Substitutions in a minibinder against GDP-mannose pyrophosphatase

The target is GDP-mannose pyrophosphatase from Nitrospirota: MIHGRGIDDGTVVLIRQFRHAAGGFIYEIPAAKLHPGEDPLRCAARELEEEVGYRASSFELLSSIFTAPGFADGVIHVYKATGLTKGRQQLDHDEVLDVIEMPFSDAMDKVEDGTIRDAKTIVGLQAVYLRTNRG

The starting binder is: EFFVDYAVEFDFKEFLKSLTKDEEIIEKYTNEIFEKLSEKSSEEILKFTNFLFKFYNKYLDEIEDDEDYEELSEEILKYLLEEFDKFLANQ

Folding the sequences together gives this model.
Amino acid sequence: MIHGRGIDDGTVVLIRQFRHAAGGFIYEIPAAKLHPGEDPLRCAARELEEEVGYRASSFELLSSIFTAPGFADGVIHVYKATGLTKGRQQLDHDEVLDVIEMPFSDAMDKVEDGTIRDAKTIVGLQAVYLRTNRG
Amino acid sequence: EFFVDYAVEFDFKEFLKSLTKDEEIIEKYTNEIFEKLSEKSSEEILKFTNFLFKFYNKYLDEIEDDEDYEELSEEILKYLLEEFDKFLANQ
Repeated sequence: MIHGRGIDDGTVVLIRQFRHAAGGFIYEIPAAKLHPGEDPLRCAARELEEEVGYRASSFELLSSIFTAPGFADGVIHVYKATGLTKGRQQLDHDEVLDVIEMPFSDAMDKVEDGTIRDAKTIVGLQAVYLRTNRG
Repeated sequence: EFFVDYAVEFDFKEFLKSLTKDEEIIEKYTNEIFEKLSEKSSEEILKFTNFLFKFYNKYLDEIEDDEDYEELSEEILKYLLEEFDKFLANQ
């Protein structure tokens, strides 16, 4: 059902971070590399809070993707994190990133026009879109 | 709704290196994963990586109790490698 005065499609959190390989600042979903010996969801919750300053109470798997078949032996599990409450951001002293909150429709516009070019970010945003709009 | 998508990266080679110094085992399973991982669904891969993390957590306390214990015992490692074999098979 479409609301009569606009579409309220929620708010998504992204980070904006400088990447030498991209030649500038890009939009990304936050990410961490899991190490053996960590509970995946508890580690994800702690790492997410440290990076973006929010605690999440729920993680839903959206997709598992290969990082670079033929070049790397890794997978990326992309989750949708919800139940956000304010926590404490704790960046390393040499980390510079912006936490950006925007309407989900704006994020999808940026995927469409090429402003968002990071693969895991596109996958995550599109997976949310598909799950919201199927039917 | 207010949400954030979050990416979790897992590296099979680094996982194996954390549990054994046997380079033949590391190379064998890294190569088999490289060859066969594309045959697995996202759900199968997630289920297996979750198993690996739980397996490691179960034995982490034994590793932390021994100052030089960076490797699993031969019997525990054999069990883990049998689970790798099951995952890499077509079942």

Every structure and outcome here reflects how a prediction model sees the interface, and none comes from an experiment.

The first design carries Y6F, in the binder's strand, and predicted affinity rises sharply. Either ring lies among target P30, A31, A32, A44, E47 and L48, with the backbone hydrogen-bonded to Y79. The likely explanation is that this largely nonpolar pocket suits a ring without a hydroxyl, which is costly to bury unpaired. Elsewhere, binder K13 gains a salt bridge to target D73, and binder F10 takes over from F53 against target L34. This design becomes the running best.

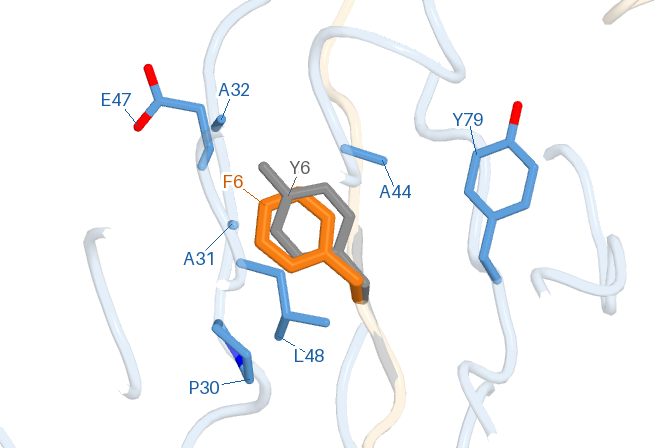
Y6F among target P30, A31, A32, A44, E47, L48 and Y79, with the old side chain gray, the new one orange and target residues blue. Throughout, dashed lines are the polar contacts of just the one model drawn; the discussion ignores those that don't recur across predictions.

T30K, in the binder's second helix, scores level with the running best and is not kept. Threonine already touches target D73, and lysine adds a salt bridge to it. Binder K13 loses its own bridge to that aspartate, however, so one lysine seems simply to replace another.

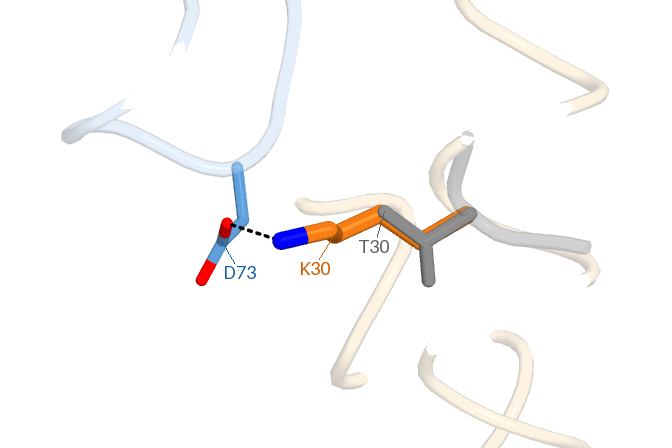
T30K beside target D73.

With D5W in the strand, predicted affinity falls steeply, and the aspartate stays. It touches target I29 and G124 and hydrogen-bonds to the backbone of L125. Tryptophan moves that bond to G124 and reaches further, to V12, L62, F104 and V128, while binder F3 loses contact with target F104. The indole probably crowds the site, so its extra contacts need not mean a better fit.

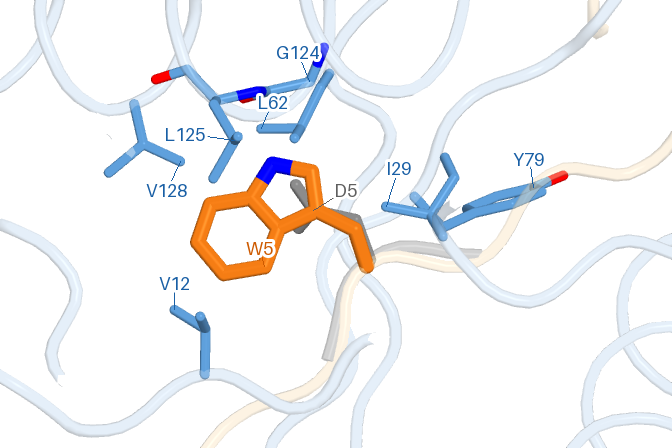
D5W with target V12, I29, L62, Y79, G124, L125 and V128.

F34M, in the second helix, is predicted to be harmless but brings no gain, so it is set aside. Phenylalanine rests against target F66, D73 and G74, and methionine keeps F66 and D73. A flexible hydrophobic side chain apparently covers this loop surface about as well as a ring.

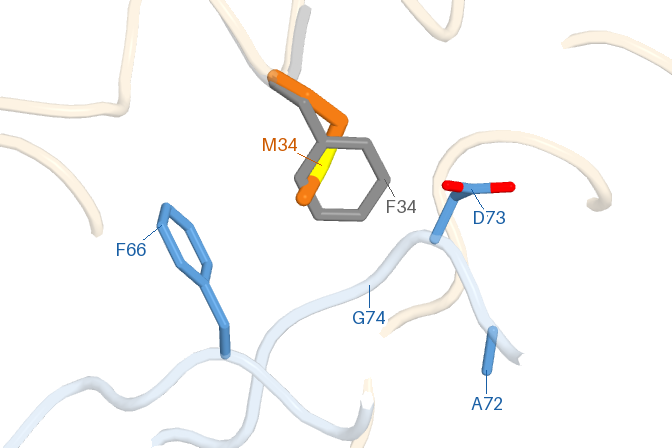
F34M near target F66, A72, D73 and G74.

F34Y also ranks alongside the running best, which is unchanged. Tyrosine keeps target F66 and D73, exchanges G74 for P69 and adds a hydrogen bond to D73, while binder I45 loses touch with F66. The site seems able to accommodate a hydroxyl without rewarding it.

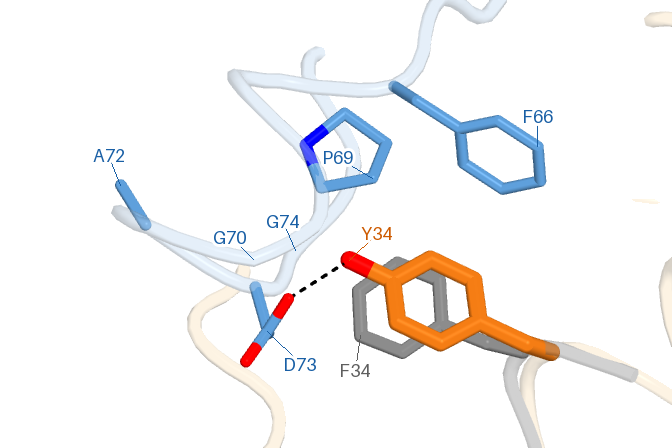
F34Y near target F66, P69, G70, A72, D73 and G74.

At the binder's N-terminus, E1G leaves predicted affinity about where it was and is not adopted. Glycine gives up the salt bridge to target K80 but preserves the backbone hydrogen bond with T11. An ion pair at a chain end, where water competes for both charges, is probably worth little.

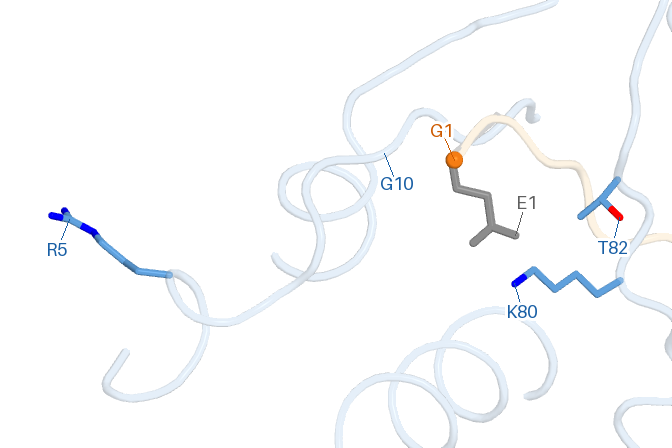
E1G with target R5, G10, K80 and T82.

The calculation is indifferent to L46M, in the third helix, and leucine remains. Both side chains meet target P40, L61 and H77, though methionine no longer reaches Y79. A nonpolar residue of about this size appears sufficient.

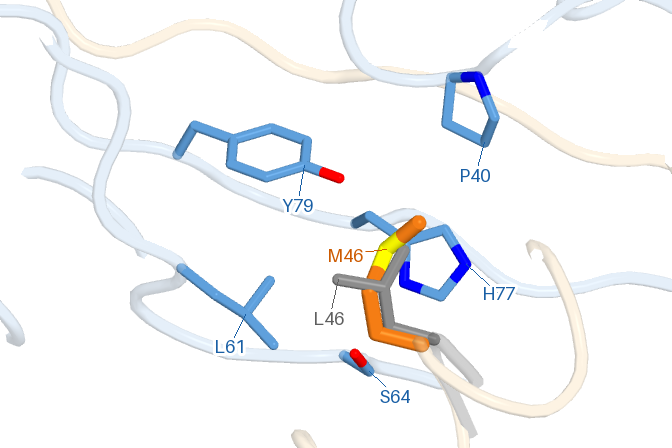
L46M among target P40, L61, S64, H77 and Y79.

F2K, at the start of the strand, ranks neither better nor worse and is not carried forward. Lysine retains the ring's contacts with target T11, V13, Y54, L84 and E101, adding a hydrogen bond to Y54 and a salt bridge to E101. Binder E1 meanwhile loses its bridge to target K80. Lysine's long aliphatic stem can plausibly stand in for the ring, but the new polar contacts bring no net benefit.

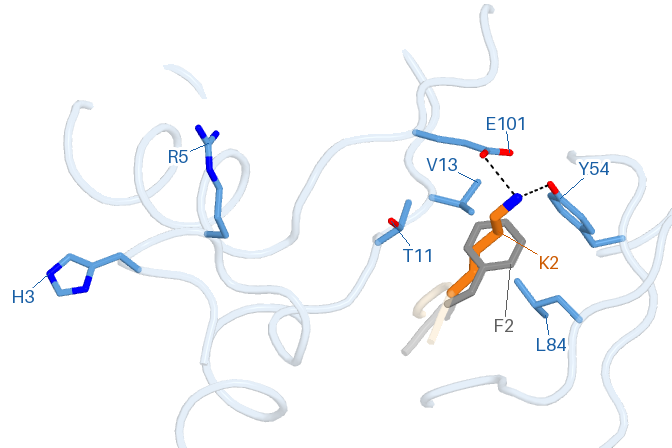
F2K with target H3, R5, T11, V13, Y54, L84 and E101.

F2P is predicted to be harmless too, and the running best stands. Proline gives up the phenylalanine's broad contact and only grazes target T11, A81, T82 and L84. Binder E1 leaves target T11 and K80 for T82 and the backbone of G83. Since the tip of the strand can reroute at no evident cost, it probably contributes little.

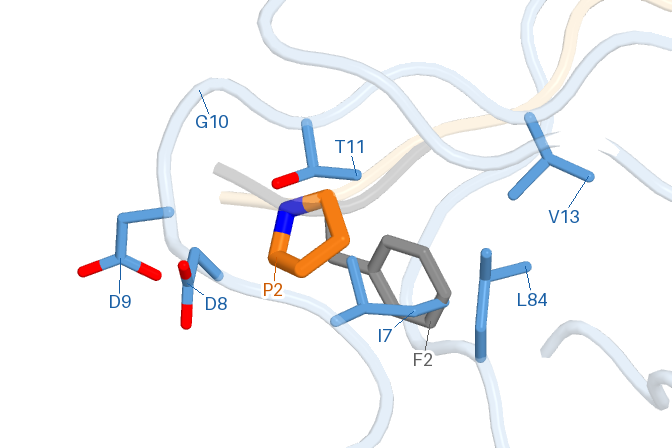
F2P near target I7, D8, D9, G10, T11, V13 and L84.

With F2L, predicted affinity again holds steady, so phenylalanine stays. Leucine touches the same target residues, T11, V13, Y54, L84 and E101, and the bridge from binder E1 to target K80 is lost. Three very different replacements now suggest that position 2 is permissive.

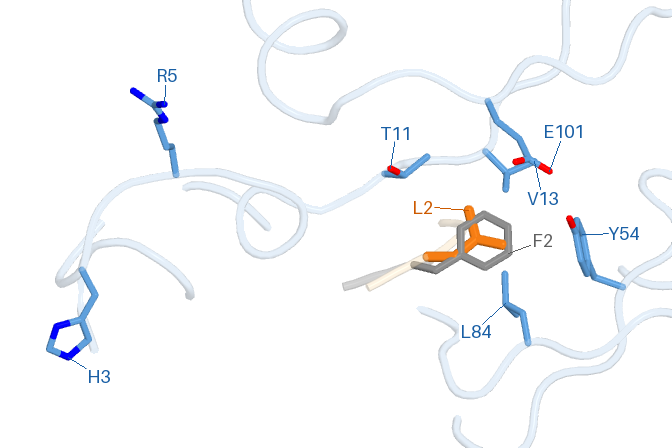
F2L with target H3, R5, T11, V13, Y54, L84 and E101.

F6P, in the middle of the strand, scores far below the running best and is discarded. Proline keeps target A44 and the backbone bond with Y79, and touches F59 and A81, but abandons P30, A31, A32, E47 and L48. Along the strand, binder D5 loses its bond to target L125, and binder A7 its contact with target K120. Most likely proline both leaves the ring's pocket underfilled and distorts the strand.

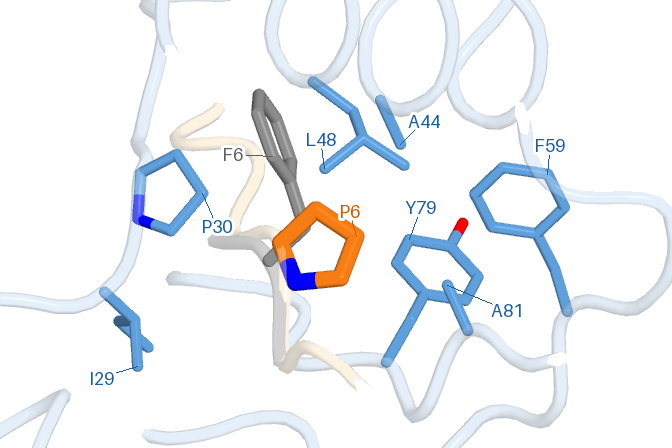
F6P among target I29, P30, A44, L48, F59, Y79 and A81.

E43H, in the third helix, is strongly disfavored by the calculation and is dropped. Glutamate lies against target L61, which histidine only brushes, and binder F12 loses contact with target G74. These small changes do not explain so large an effect. The lost negative charge or histidine's weaker helix propensity may matter, but both are conjecture.

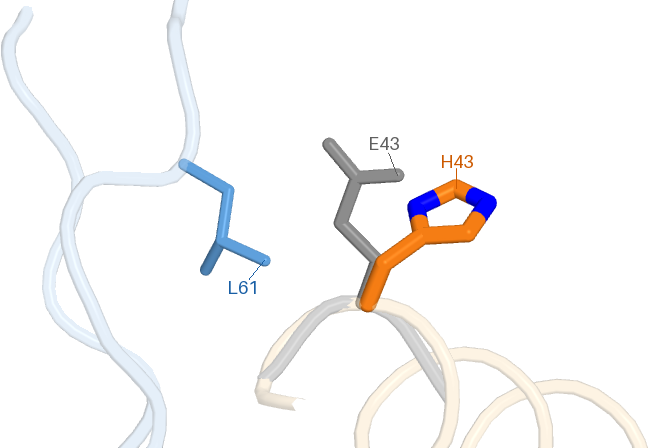
E43H beside target L61.

Predicted affinity falls with F3P, in the strand, and the substitution is rejected. Phenylalanine makes backbone hydrogen bonds with target T11 and V13 and contacts V12, K80, F104 and V128. Proline keeps only K80, and binder E1 also loses its bond with target T11. Lacking an amide hydrogen, proline probably unzips the strand pairing here, although that cannot be separated from the loss of the aromatic ring.

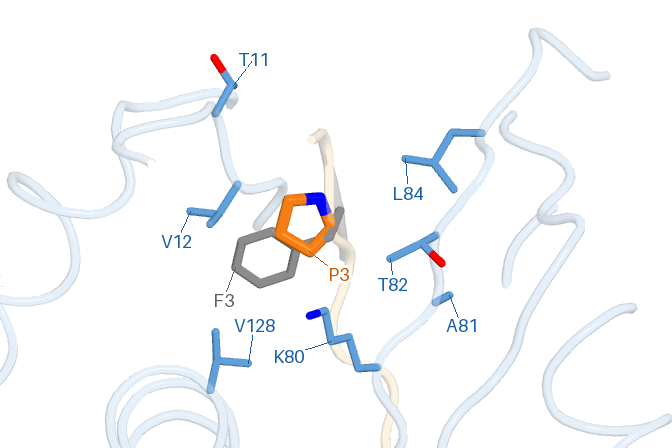
F3P with target T11, V12, K80, A81, T82, L84 and V128.

D5L scores about the same as the running best and is not retained. Leucine loses the aspartate's hydrogen bond to target L125 but keeps I29 and G124 and makes nonpolar contact with K80, L125 and V128. Neither the charge nor that bond seems essential at this strand position, which supports bulk as the trouble with tryptophan.

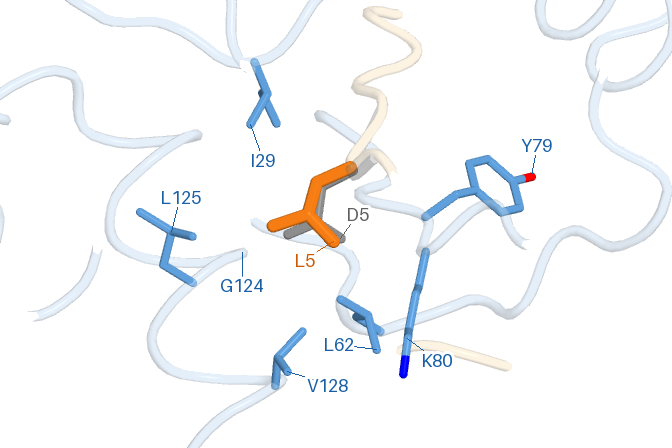
D5L with target I29, L62, Y79, K80, G124, L125 and V128.

T49R, in the third helix, ranks much worse and goes no further. Threonine sits against target H77 and hydrogen-bonds to it, whereas arginine makes only a glancing contact. Binder F10 and F12 both lose target V75, and F12 loses G74 as well. A long, charged side chain probably cannot fit where threonine does, and unsettles its neighbours.

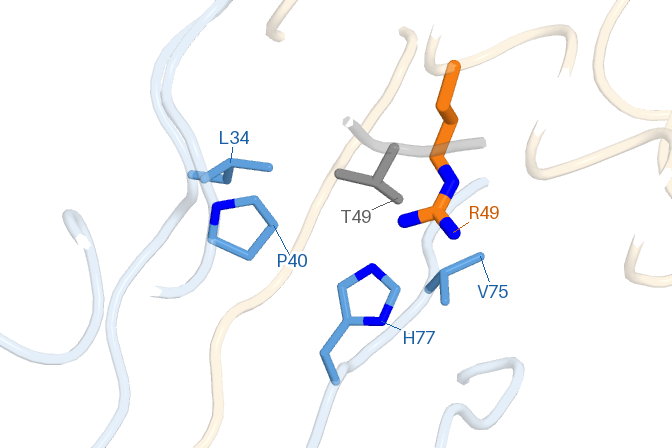
T49R near target L34, P40, V75 and H77.

In the first helix, K13Q makes no appreciable difference to predicted affinity, and lysine is kept. Glutamine replaces the salt bridge to target D73 with a hydrogen bond. A neutral donor appears to serve equally well, which suggests that the bridge gained alongside Y6F is not the main source of that improvement.

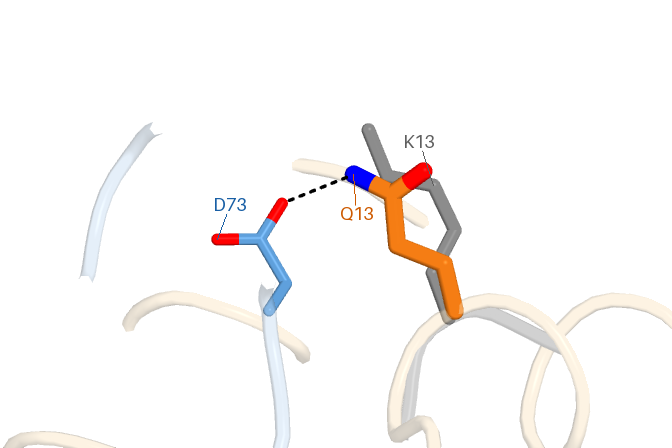
K13Q beside target D73.

I45E, in the third helix, is predicted to be harmful, so isoleucine remains. It contacts target S64, F66 and V75, while glutamate holds on to S64 alone. The likely cost is placing a carboxylate at a hydrophobic patch and losing the packing there. In this model binder E1 also comes close to target D8, a like charge, which may contribute.

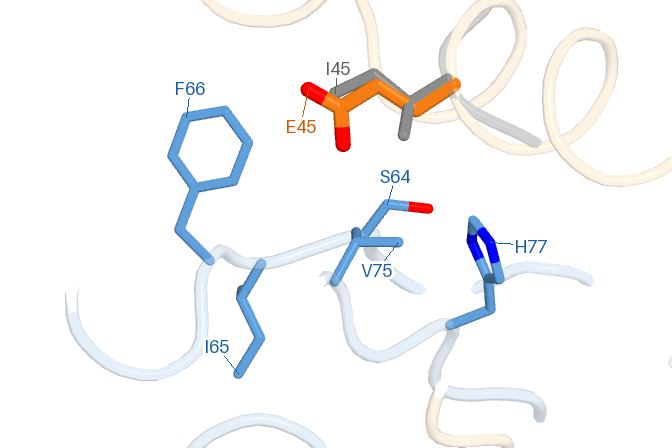
I45E with target S64, I65, F66, V75 and H77.

F53N, in the third helix, scores above the running best and replaces it. Phenylalanine lies along target G37, E38 and D39, a polar, acidic loop with little to offer an aromatic ring. Asparagine touches only G37 and hydrogen-bonds to its backbone. Binder V8 also gains contact with target P40, while binder F10 loses its packing against target V75. A small amide probably matches this loop better, despite covering less of it.

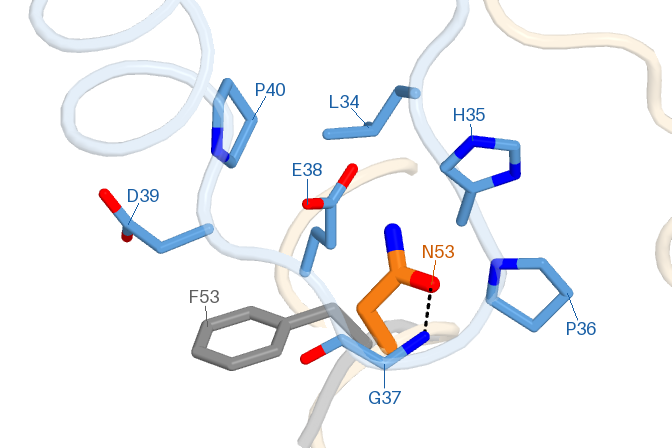
F53N along target L34, H35, P36, G37, E38, D39 and P40.

The best design overall combines Y6F and F53N. It ranks far better than the start, and its interface is predicted with confidence.

Its sequence is: EFFVDFAVEFDFKEFLKSLTKDEEIIEKYTNEIFEKLSEKSSEEILKFTNFLNKFYNKYLDEIEDDEDYEELSEEILKYLLEEFDKFLANQ

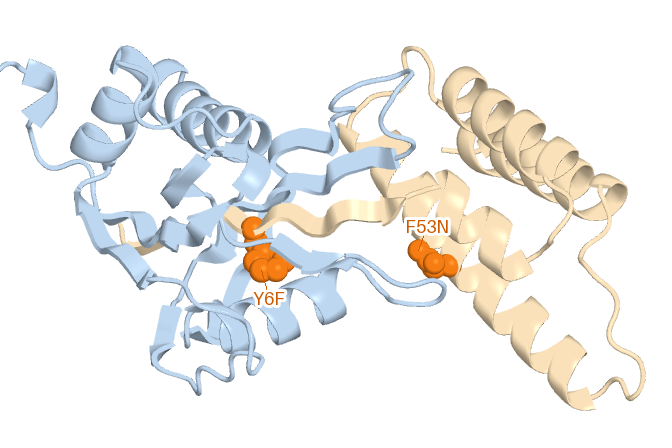
The whole final complex, with the target pale blue, the binder pale orange and the side chains that differ from the start as orange spheres.

For this target, the predictions favor a binder strand whose backbone pairs with target T11, V13, P30, A32 and L34 and with V75, H77, Y79 and A81. The clearest side-chain preference is at binder position 6, where phenylalanine suits the pocket around target P30, A44 and L48 far better than tyrosine or proline. Position 3 does better with phenylalanine and an intact backbone than with proline, and position 5 accepts aspartate or leucine but not tryptophan. Binder V4, A7, V8, E9 and F10 also make up this modelled core, but their preferences are untested.

On the binder's third helix, the predictions favor hydrophobic isoleucine at 45 against target F66 and V75, leucine or methionine at 46, a small hydrogen-bonding threonine at 49 beside target H77, and asparagine at 53 facing the backbone of target G37. Glutamate is preferred to histidine at 43, for reasons that remain unclear. Binder positions 1, 2, 13, 30 and 34 tolerate the replacements tried, and new salt bridges or hydrogen bonds there bring no computed gain. The things to avoid are proline within the paired stretch of the strand, excess bulk at 5, and charged replacements for the snugly fitting residues at 45 and 49.